Designing a nanobody against a GajA/Old nuclease family protein

The target is an endonuclease GajA/Old nuclease/RecF-like AAA domain-containing protein from Bacillota, possibly just one domain of it.

Target sequence: MIQNRFNQNSLYILDEPEASLSPQRQLTLLITIYELAKQGSQFIIASHSPILLGIPEAKILNFDSKEITPIDYQDTESYQITELFINNRAGLLNKLLNK

Starting nanobody, numbered sequentially along the chain: QVQLQESGGGLEQPGGSLRLSCATSGVSIEDASMGWYRQAPGKQRELVATFIGDAMTAYADFVEGRFTISRDNAKNTVYLQMNGLRPEDTAVYYCHARYVDIRRLKPLDYWGQGTQVTVSS

Here is the predicted structure of the unmutated complex.
Amino acid sequence: MIQNRFNQNSLYILDEPEASLSPQRQLTLLITIYELAKQGSQFIIASHSPILLGIPEAKILNFDSKEITPIDYQDTESYQITELFINNRAGLLNKLLNK
Amino acid sequence: QVQLQESGGGLEQPGGSLRLSCATSGVSIEDASMGWYRQAPGKQRELVATFIGDAMTAYADFVEGRFTISRDNAKNTVYLQMNGLRPEDTAVYYCHARYVDIRRLKPLDYWGQGTQVTVSS
């Protein structure tokens, strides 16, 4: 009965919406969210995606500590681990998998 | 290239129904941000409905639960089921696709030619 109907100032709550999406589709999702937010919609997103965490003007909250604190995109674990892995895959894996 | 072809518009009475179709070629609708817009004479084009990722949809406030966006990926076609039509729904309805071109590092926007929906008063 209840339909998902949103005003121009609608609130969307998304729980890991990047699941099962390719990086290309995650980029498409990012631009959709950004454009709807610019039109007055509000989004609360739980995500580990280094693509979605990069939505422009997003306020990122870190829940991994005792306190909920704001965090810059480049300081998120998702960003840090992904950047390290992409930039030095062999070096990282050698340290983690070898004694 | 990318082509969007709308169909299904026409003349209806208040309270009637129409189903719009957007046959898409040149891009997979799964890779694009697909939506419907409308433009009444003398007004700006406005969003009617759009997909948010794979599972969610967003609708403009004026839809008030009367319209439903859907898609058939096998036919590469997007639909807008319009129920409870009102005279204020009279407009040209456009299908829209936005695709991120990673090689050019820019989004590309595609619009159909539009299909007229007219609801008598």
């Amino acid at each position: 009965m209840i339909q998902n109907r949103f005003n121009q100032n609608s609130l969307y709550i998304l729980d890991e919406p990047e699941a099962s999406l390719s990086p290309q589709r995650q980029l498409t999702l990012l631009i959709t969210i950004y454009e709807l937010a610019k039109q007055g919609s509000q989004f609360i997103i739980a995500s580990h995606s280094p693509i979605l965490l990069g939505i422009p003007e997003a306020k990122i909250l870190n829940f991994d500590s005792k306190e909920i604190t704001p965090i810059d995109y480049q300081d998120t674990e998702s960003y840090q681990i992904t950047e390290l892995f992409i930039n030095n895959r062999a070096g990282l894996l050698n340290k983690l998998l070898n004694k | 290239q990318v082509q969007l072809q709308e169909s299904g518009g026409g003349l209806e009475q208040p309270g009637g129904s129409l189903r719009l179709s957007c046959a898409t070629s040149g891009v997979s609708i799964e890779d694009a941000s697909m939506g419907w817009y409308r433009q009444a004479p003398g007004k700006q084009r406005e969003l009617v409905a759009t997909f948010i990722g794979d599972a969610m949809t967003a609708y403009a406030d004026f839809v008030e639960g009367r319209f439903t966006i859907s898609r058939d990926n096998a036919k590469n076609t997007v639909y807008l089921q319009m129920n409870g039509l009102r005279p204020e729904d009279t407009a040209v309805y456009y299908c829209h696709a936005r695709y991120v071109d990673i090689r050019r590092l820019k989004p590309l926007d595609y619009w159909g030619q539009g299909t007229q929906v007219t609801v008598s008063s």

All structures and binding changes here are computed predictions, not experimental observations.

Q: What happens with I to P at position 52, G to L at 53 and Y to P at 59 in the nanobody's CDR2?

A: Predicted binding is weaker, and the starting design remains the current lead. I52 originally packs against target Y12, L36 and F43, but this candidate cannot be placed reliably. Two prolines may distort the backbone, though no edit is tested separately.

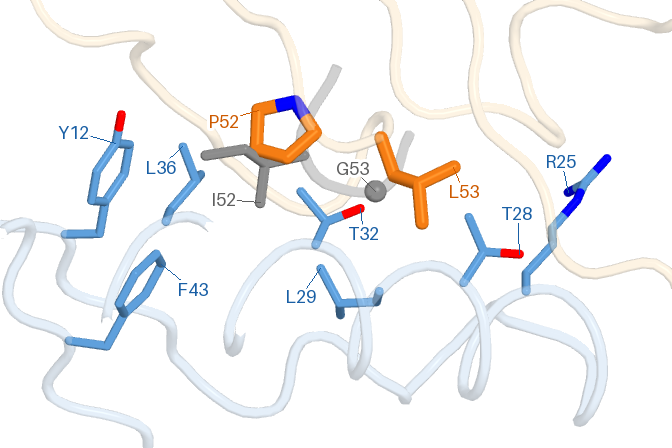
I to P at 52 and G to L at 53 near target Y12, L29, L36 and F43, with old side chains gray, new ones orange and target residues blue. In every panel, a dashed line is a polar contact in that particular model; the description keeps to bonds found in a majority of the models.

Q: What does A to K at position 58 do?

A: Predicted affinity holds steady, so the edit is dropped. The longer CDR2 side chain keeps alanine's contact with target Y12 and also reaches L36, without evident benefit.

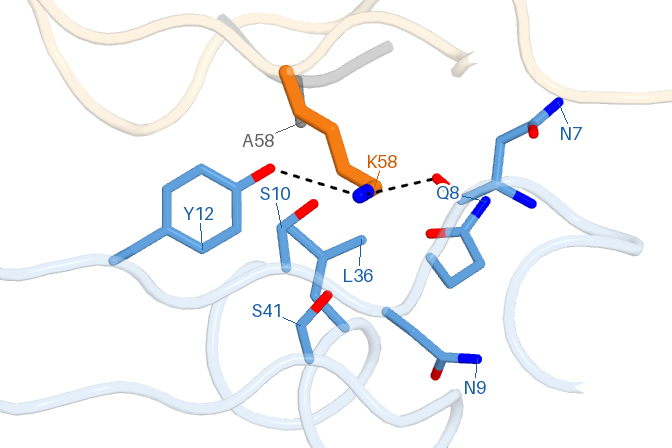
A to K at 58, with target Y12, L36 and S41.

Q: How about Y to N at position 99 with I to W at 102, in CDR3?

A: The candidate scores level with the current lead and is set aside. N99 trades packing on target Q24 for a hydrogen bond to T28, while W102 only grazes target Q24 and L27, where isoleucine packs. The nanobody shifts, and new hydrogen bonds to target S10 and Y12 may offset the losses.

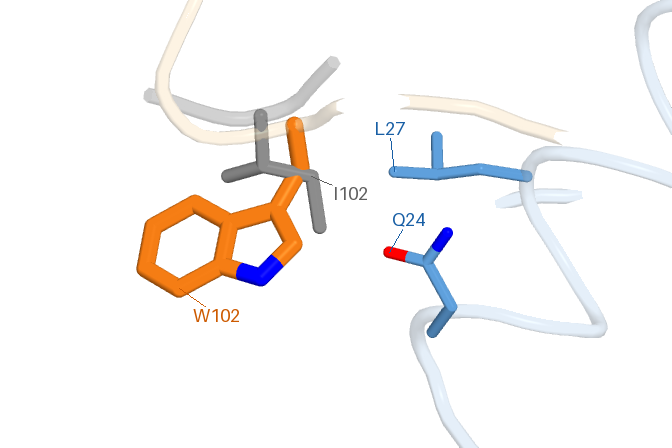
I to W at 102, with target Q24 and L27.

Q: What comes of S to L at position 33 and T to M at 57?

A: The modelled interface is about as good as before, and neither edit stays. In CDR1, L33 replaces a hydrogen bond to target T32 with packing on T28 and T32. M57 loses threonine's faint contacts, and the pose moves, drawing binder I52 away from target Y12 and L36 toward L14 and L29.

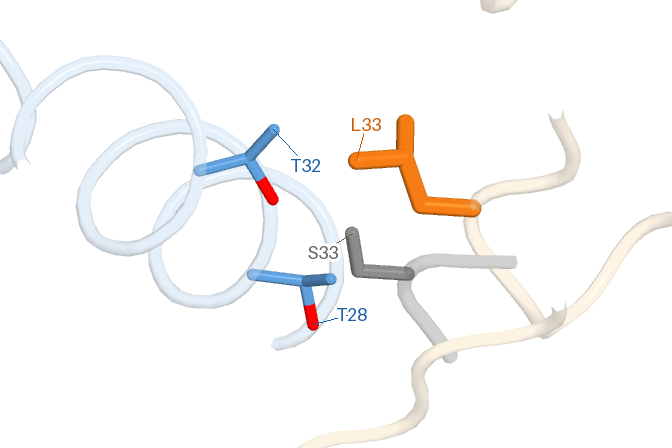
S to L at 33, with target T28 and T32.

Q: What about E to Y at position 30, M to I at 56 and Y to M at 59?

A: Predicted binding barely changes, leaving the current lead in place. Y30 adds packing and a hydrogen bond to target R25, whose salt bridge passes from binder D31 to D54. I56 meets target L14 as methionine does, and position 59 stays peripheral.

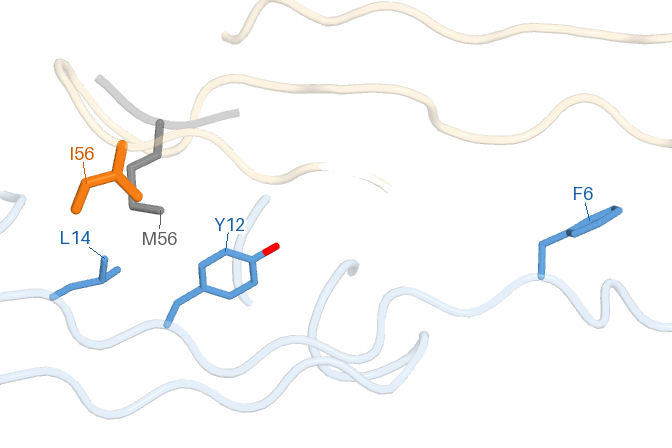
M to I at 56, with target F6, Y12 and L14.

Q: Does I to Y at position 102 make a difference?

A: Predicted affinity is essentially unchanged, and the edit is not kept. Packing against target Q24 and L27 gives way to a backbone hydrogen bond with Q24, apparently an even trade.

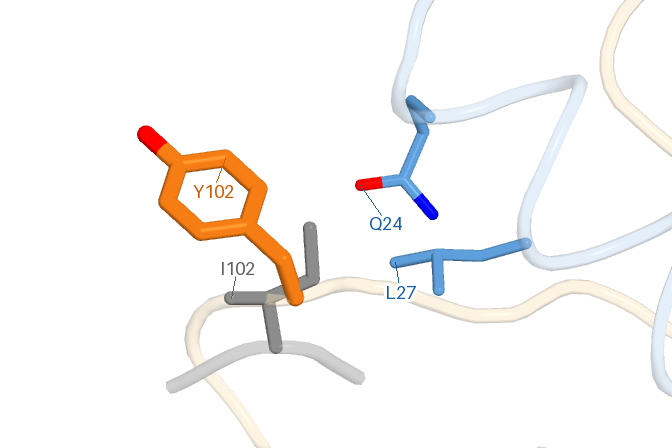
I to Y at 102, with target Q24 and L27.

Q: And D to N at position 31 with I to L at 102?

A: This candidate scores about the same and is left behind. Uncharged N31 loses the salt bridge to target R25 and the backbone bond to T28, but binder D54 pairs with R25 instead, which may compensate. L102 retains packing only on target Q24.

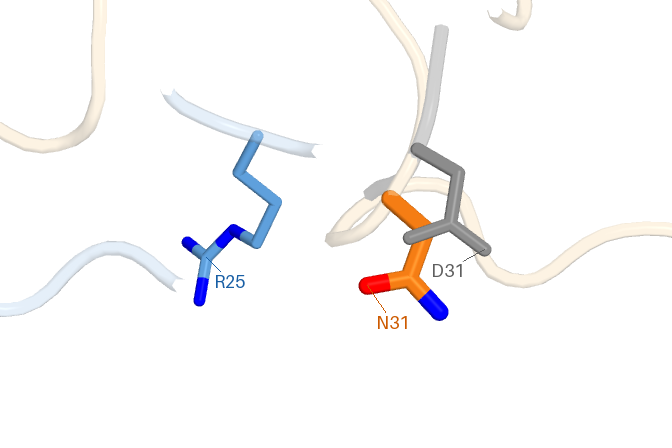
D to N at 31, with target R25.

Q: What follows from R to Q at position 98?

A: The edit is predicted to strengthen binding, giving a new current lead. In CDR3, arginine packs on target I31 and forms a salt bridge with E35, whereas glutamine hydrogen-bonds to E35. These contacts alone do not explain the gain, though a neutral side chain may be easier to bury beside I31.

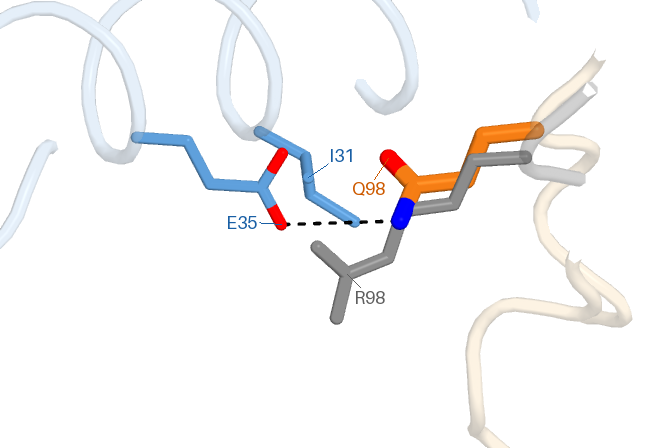
R to Q at 98, with target I31 and E35.

Q: How do G to L at position 53, A to K at 58 and L to N at 108 fare?

A: The modelled interface improves, and all three carry forward. Where glycine hardly reaches target L29, L53 packs against L21, R25 and L29, plausibly filling a largely hydrophobic space. K58 adds hydrogen bonds to target Y12 and S41 and packing on L36, while N108 newly brushes target I31. The lysine makes no difference alone on the starting design, but credit here cannot be divided.

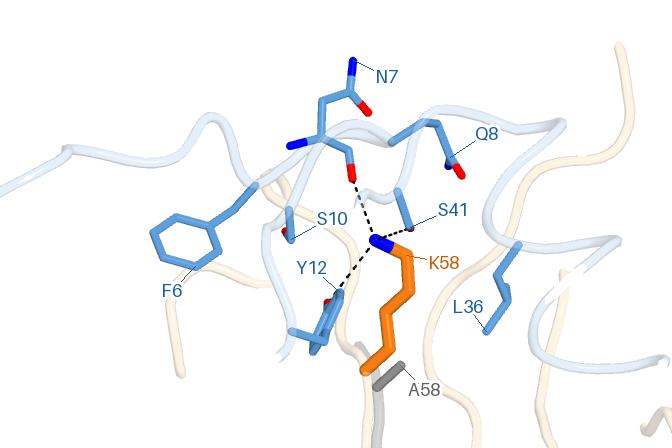
A to K at 58, with target Y12, L36 and S41.

Q: What is the effect of L to I at position 53 with N to Y at 108?

A: Predicted affinity falls sharply, so both are rejected. I53 keeps target L21 and L29 but exchanges R25 for P17, and Y108 finds no lasting partner. Binder K58 and Q98 also lose hydrogen bonds to target Y12 and T32, respectively.

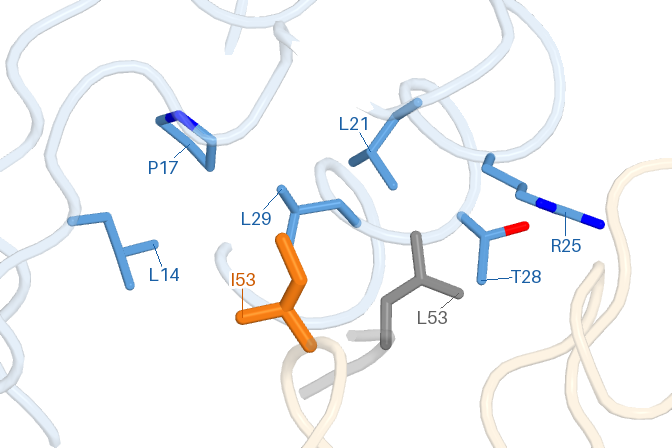
L to I at 53, with target P17, L21, R25 and L29.

Q: What about I to L at position 52 with D to W at 54?

A: The candidate scores below the current lead and is discarded. L52 keeps target F43 but lets go of T32 and L36. W54 packs on target L21 and R25 at the expense of aspartate's salt bridge to R25. Either loss could be responsible.

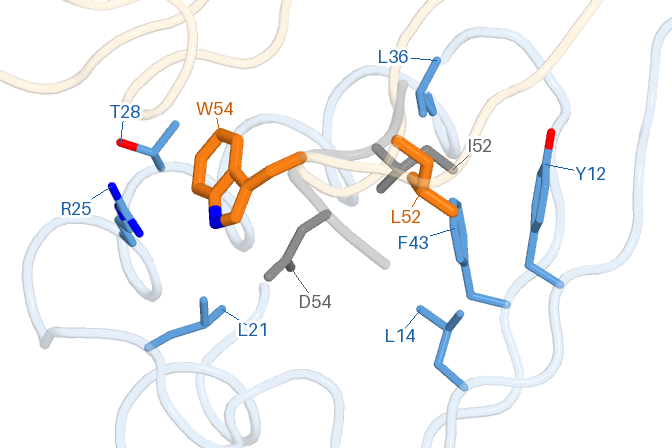
I to L at 52 and D to W at 54, with target L21, R25, L36 and F43.

Q: What does L to I at position 53 do alone?

A: Predicted binding is much weaker, and leucine stays. Isoleucine still meets target L21 and L29 but loses R25, and binder K58 again loses its hydrogen bond to target Y12. The two residues are equally large, so shape probably matters: branching next to the backbone may fit this spot poorly.

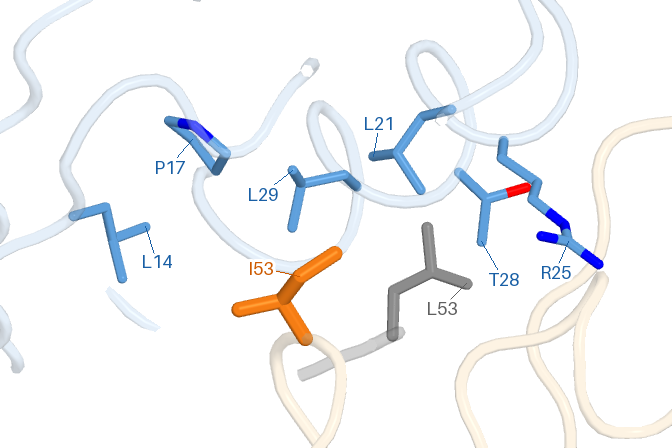
L to I at 53, with target L21, R25 and L29.

Q: How does A to V at position 55 work with I to Y at 102?

A: Predicted affinity rises, and both join the current lead. Alanine only skims target L14 and P17, while the larger valine packs on P17 and L29. Y102 swaps packing on target Q24 for a backbone hydrogen bond. Since that edit is neutral in an earlier background, valine's hydrophobic contact is the likelier, though unproven, cause.

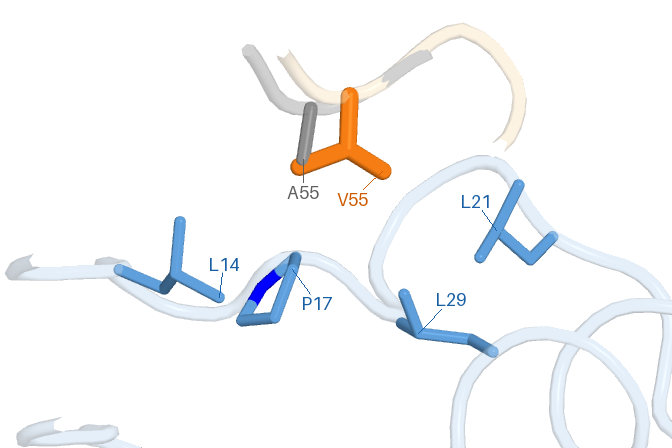
A to V at 55, with target L14, P17 and L29.

Q: What happens with M to A at position 56 and Y to F at 99?

A: The candidate scores above the current lead and replaces it. A56 keeps target Y12 but gives up L14, and F99, like tyrosine, makes only glancing contact. Binder I52 regains target Y12 and binder L53 regains target L21, so trimming may let neighbors settle, although other contacts disappear and neither edit is isolated.

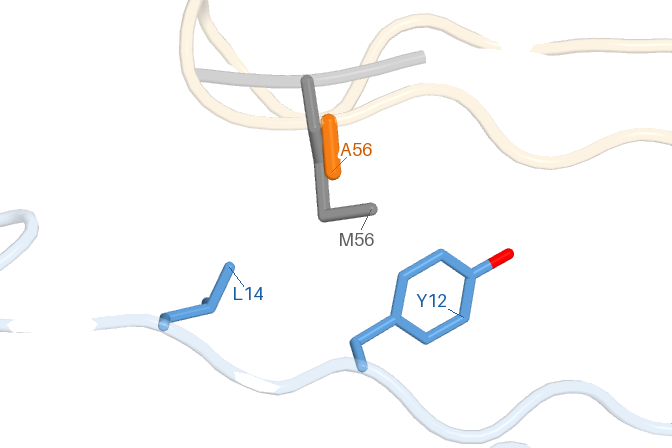
M to A at 56, with target Y12 and L14.

Q: What results from I to L at position 52, Q to M at 98 and D to E at 101?

A: Predicted binding stays comparable, and none is adopted. L52 exchanges target Y12 for L29 while keeping T32, L36 and F43. M98 replaces a hydrogen bond to target T32 with packing on T32 and E35, retaining I31. Position 101 scarcely meets target Q24 either way.

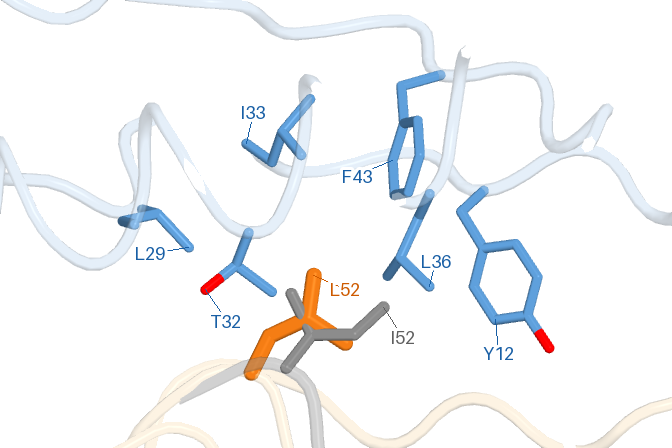
I to L at 52, with target Y12, L29, T32, L36 and F43.

Q: What does I to H at position 52 do?

A: The modelled interface deteriorates badly, so isoleucine remains. Histidine gains a hydrogen bond to target Y12 but loses L36 and F43, and binder D54 loses its salt bridge to target R25. A polar ring seems ill suited to this hydrophobic patch.

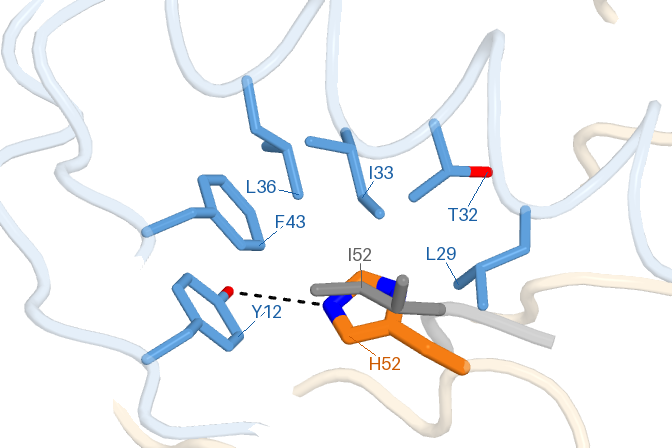
I to H at 52, with target Y12, T32, L36 and F43.

Q: And E to F at position 30?

A: Predicted affinity hardly moves, and glutamate stays. Phenylalanine adds packing on target R25, but the backbone hydrogen bond to R25 persists with either residue, which may explain the tolerance.

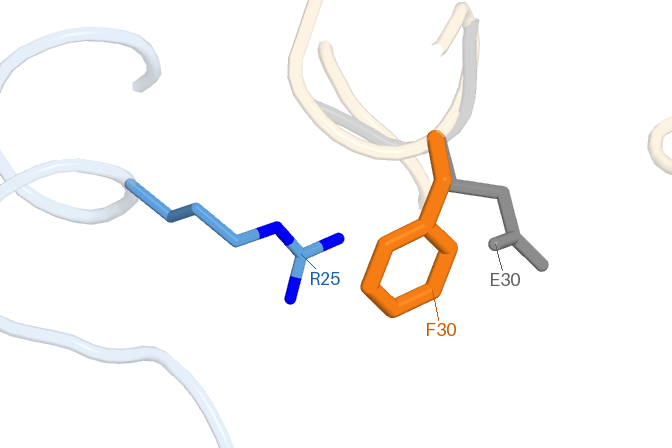
E to F at 30, with target R25.

The best design overall carries L53, V55, A56, K58, Q98, F99, Y102 and N108. Its interface is modelled with confidence, and its predicted binding is far stronger than the starting nanobody's.

Final sequence: QVQLQESGGGLEQPGGSLRLSCATSGVSIEDASMGWYRQAPGKQRELVATFILDVATKYADFVEGRFTISRDNAKNTVYLQMNGLRPEDTAVYYCHAQFVDYRRLKPNDYWGQGTQVTVSS

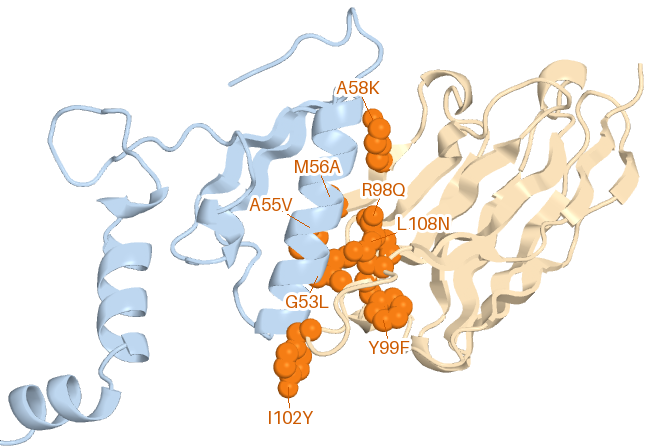
The final complex, with the target pale blue, the nanobody pale orange and side chains that differ from the start as orange spheres.

For this target, the predictions favor a closely fitted hydrophobic CDR2: I52 against target Y12, T32, L36 and F43, L53 against target L21, R25 and L29, and V55 against target L14 and P17. Beside them, a small A56 and a long K58 meet target Y12. Acidic D31 and D54 pair with target R25, and binder S33 hydrogen-bonds to target T32. In CDR3, neutral Q98 is favored over arginine beside target I31, while V100 packs on target L27 and I31 and, like Y102, makes a backbone bond to target Q24. Positions 30 and 102 tolerate varied side chains.

The predictions argue most clearly against histidine at 52 and isoleucine at 53. Prolines at 52 and 59 and tryptophan at 54 are also suspect, though they are tested only alongside other edits.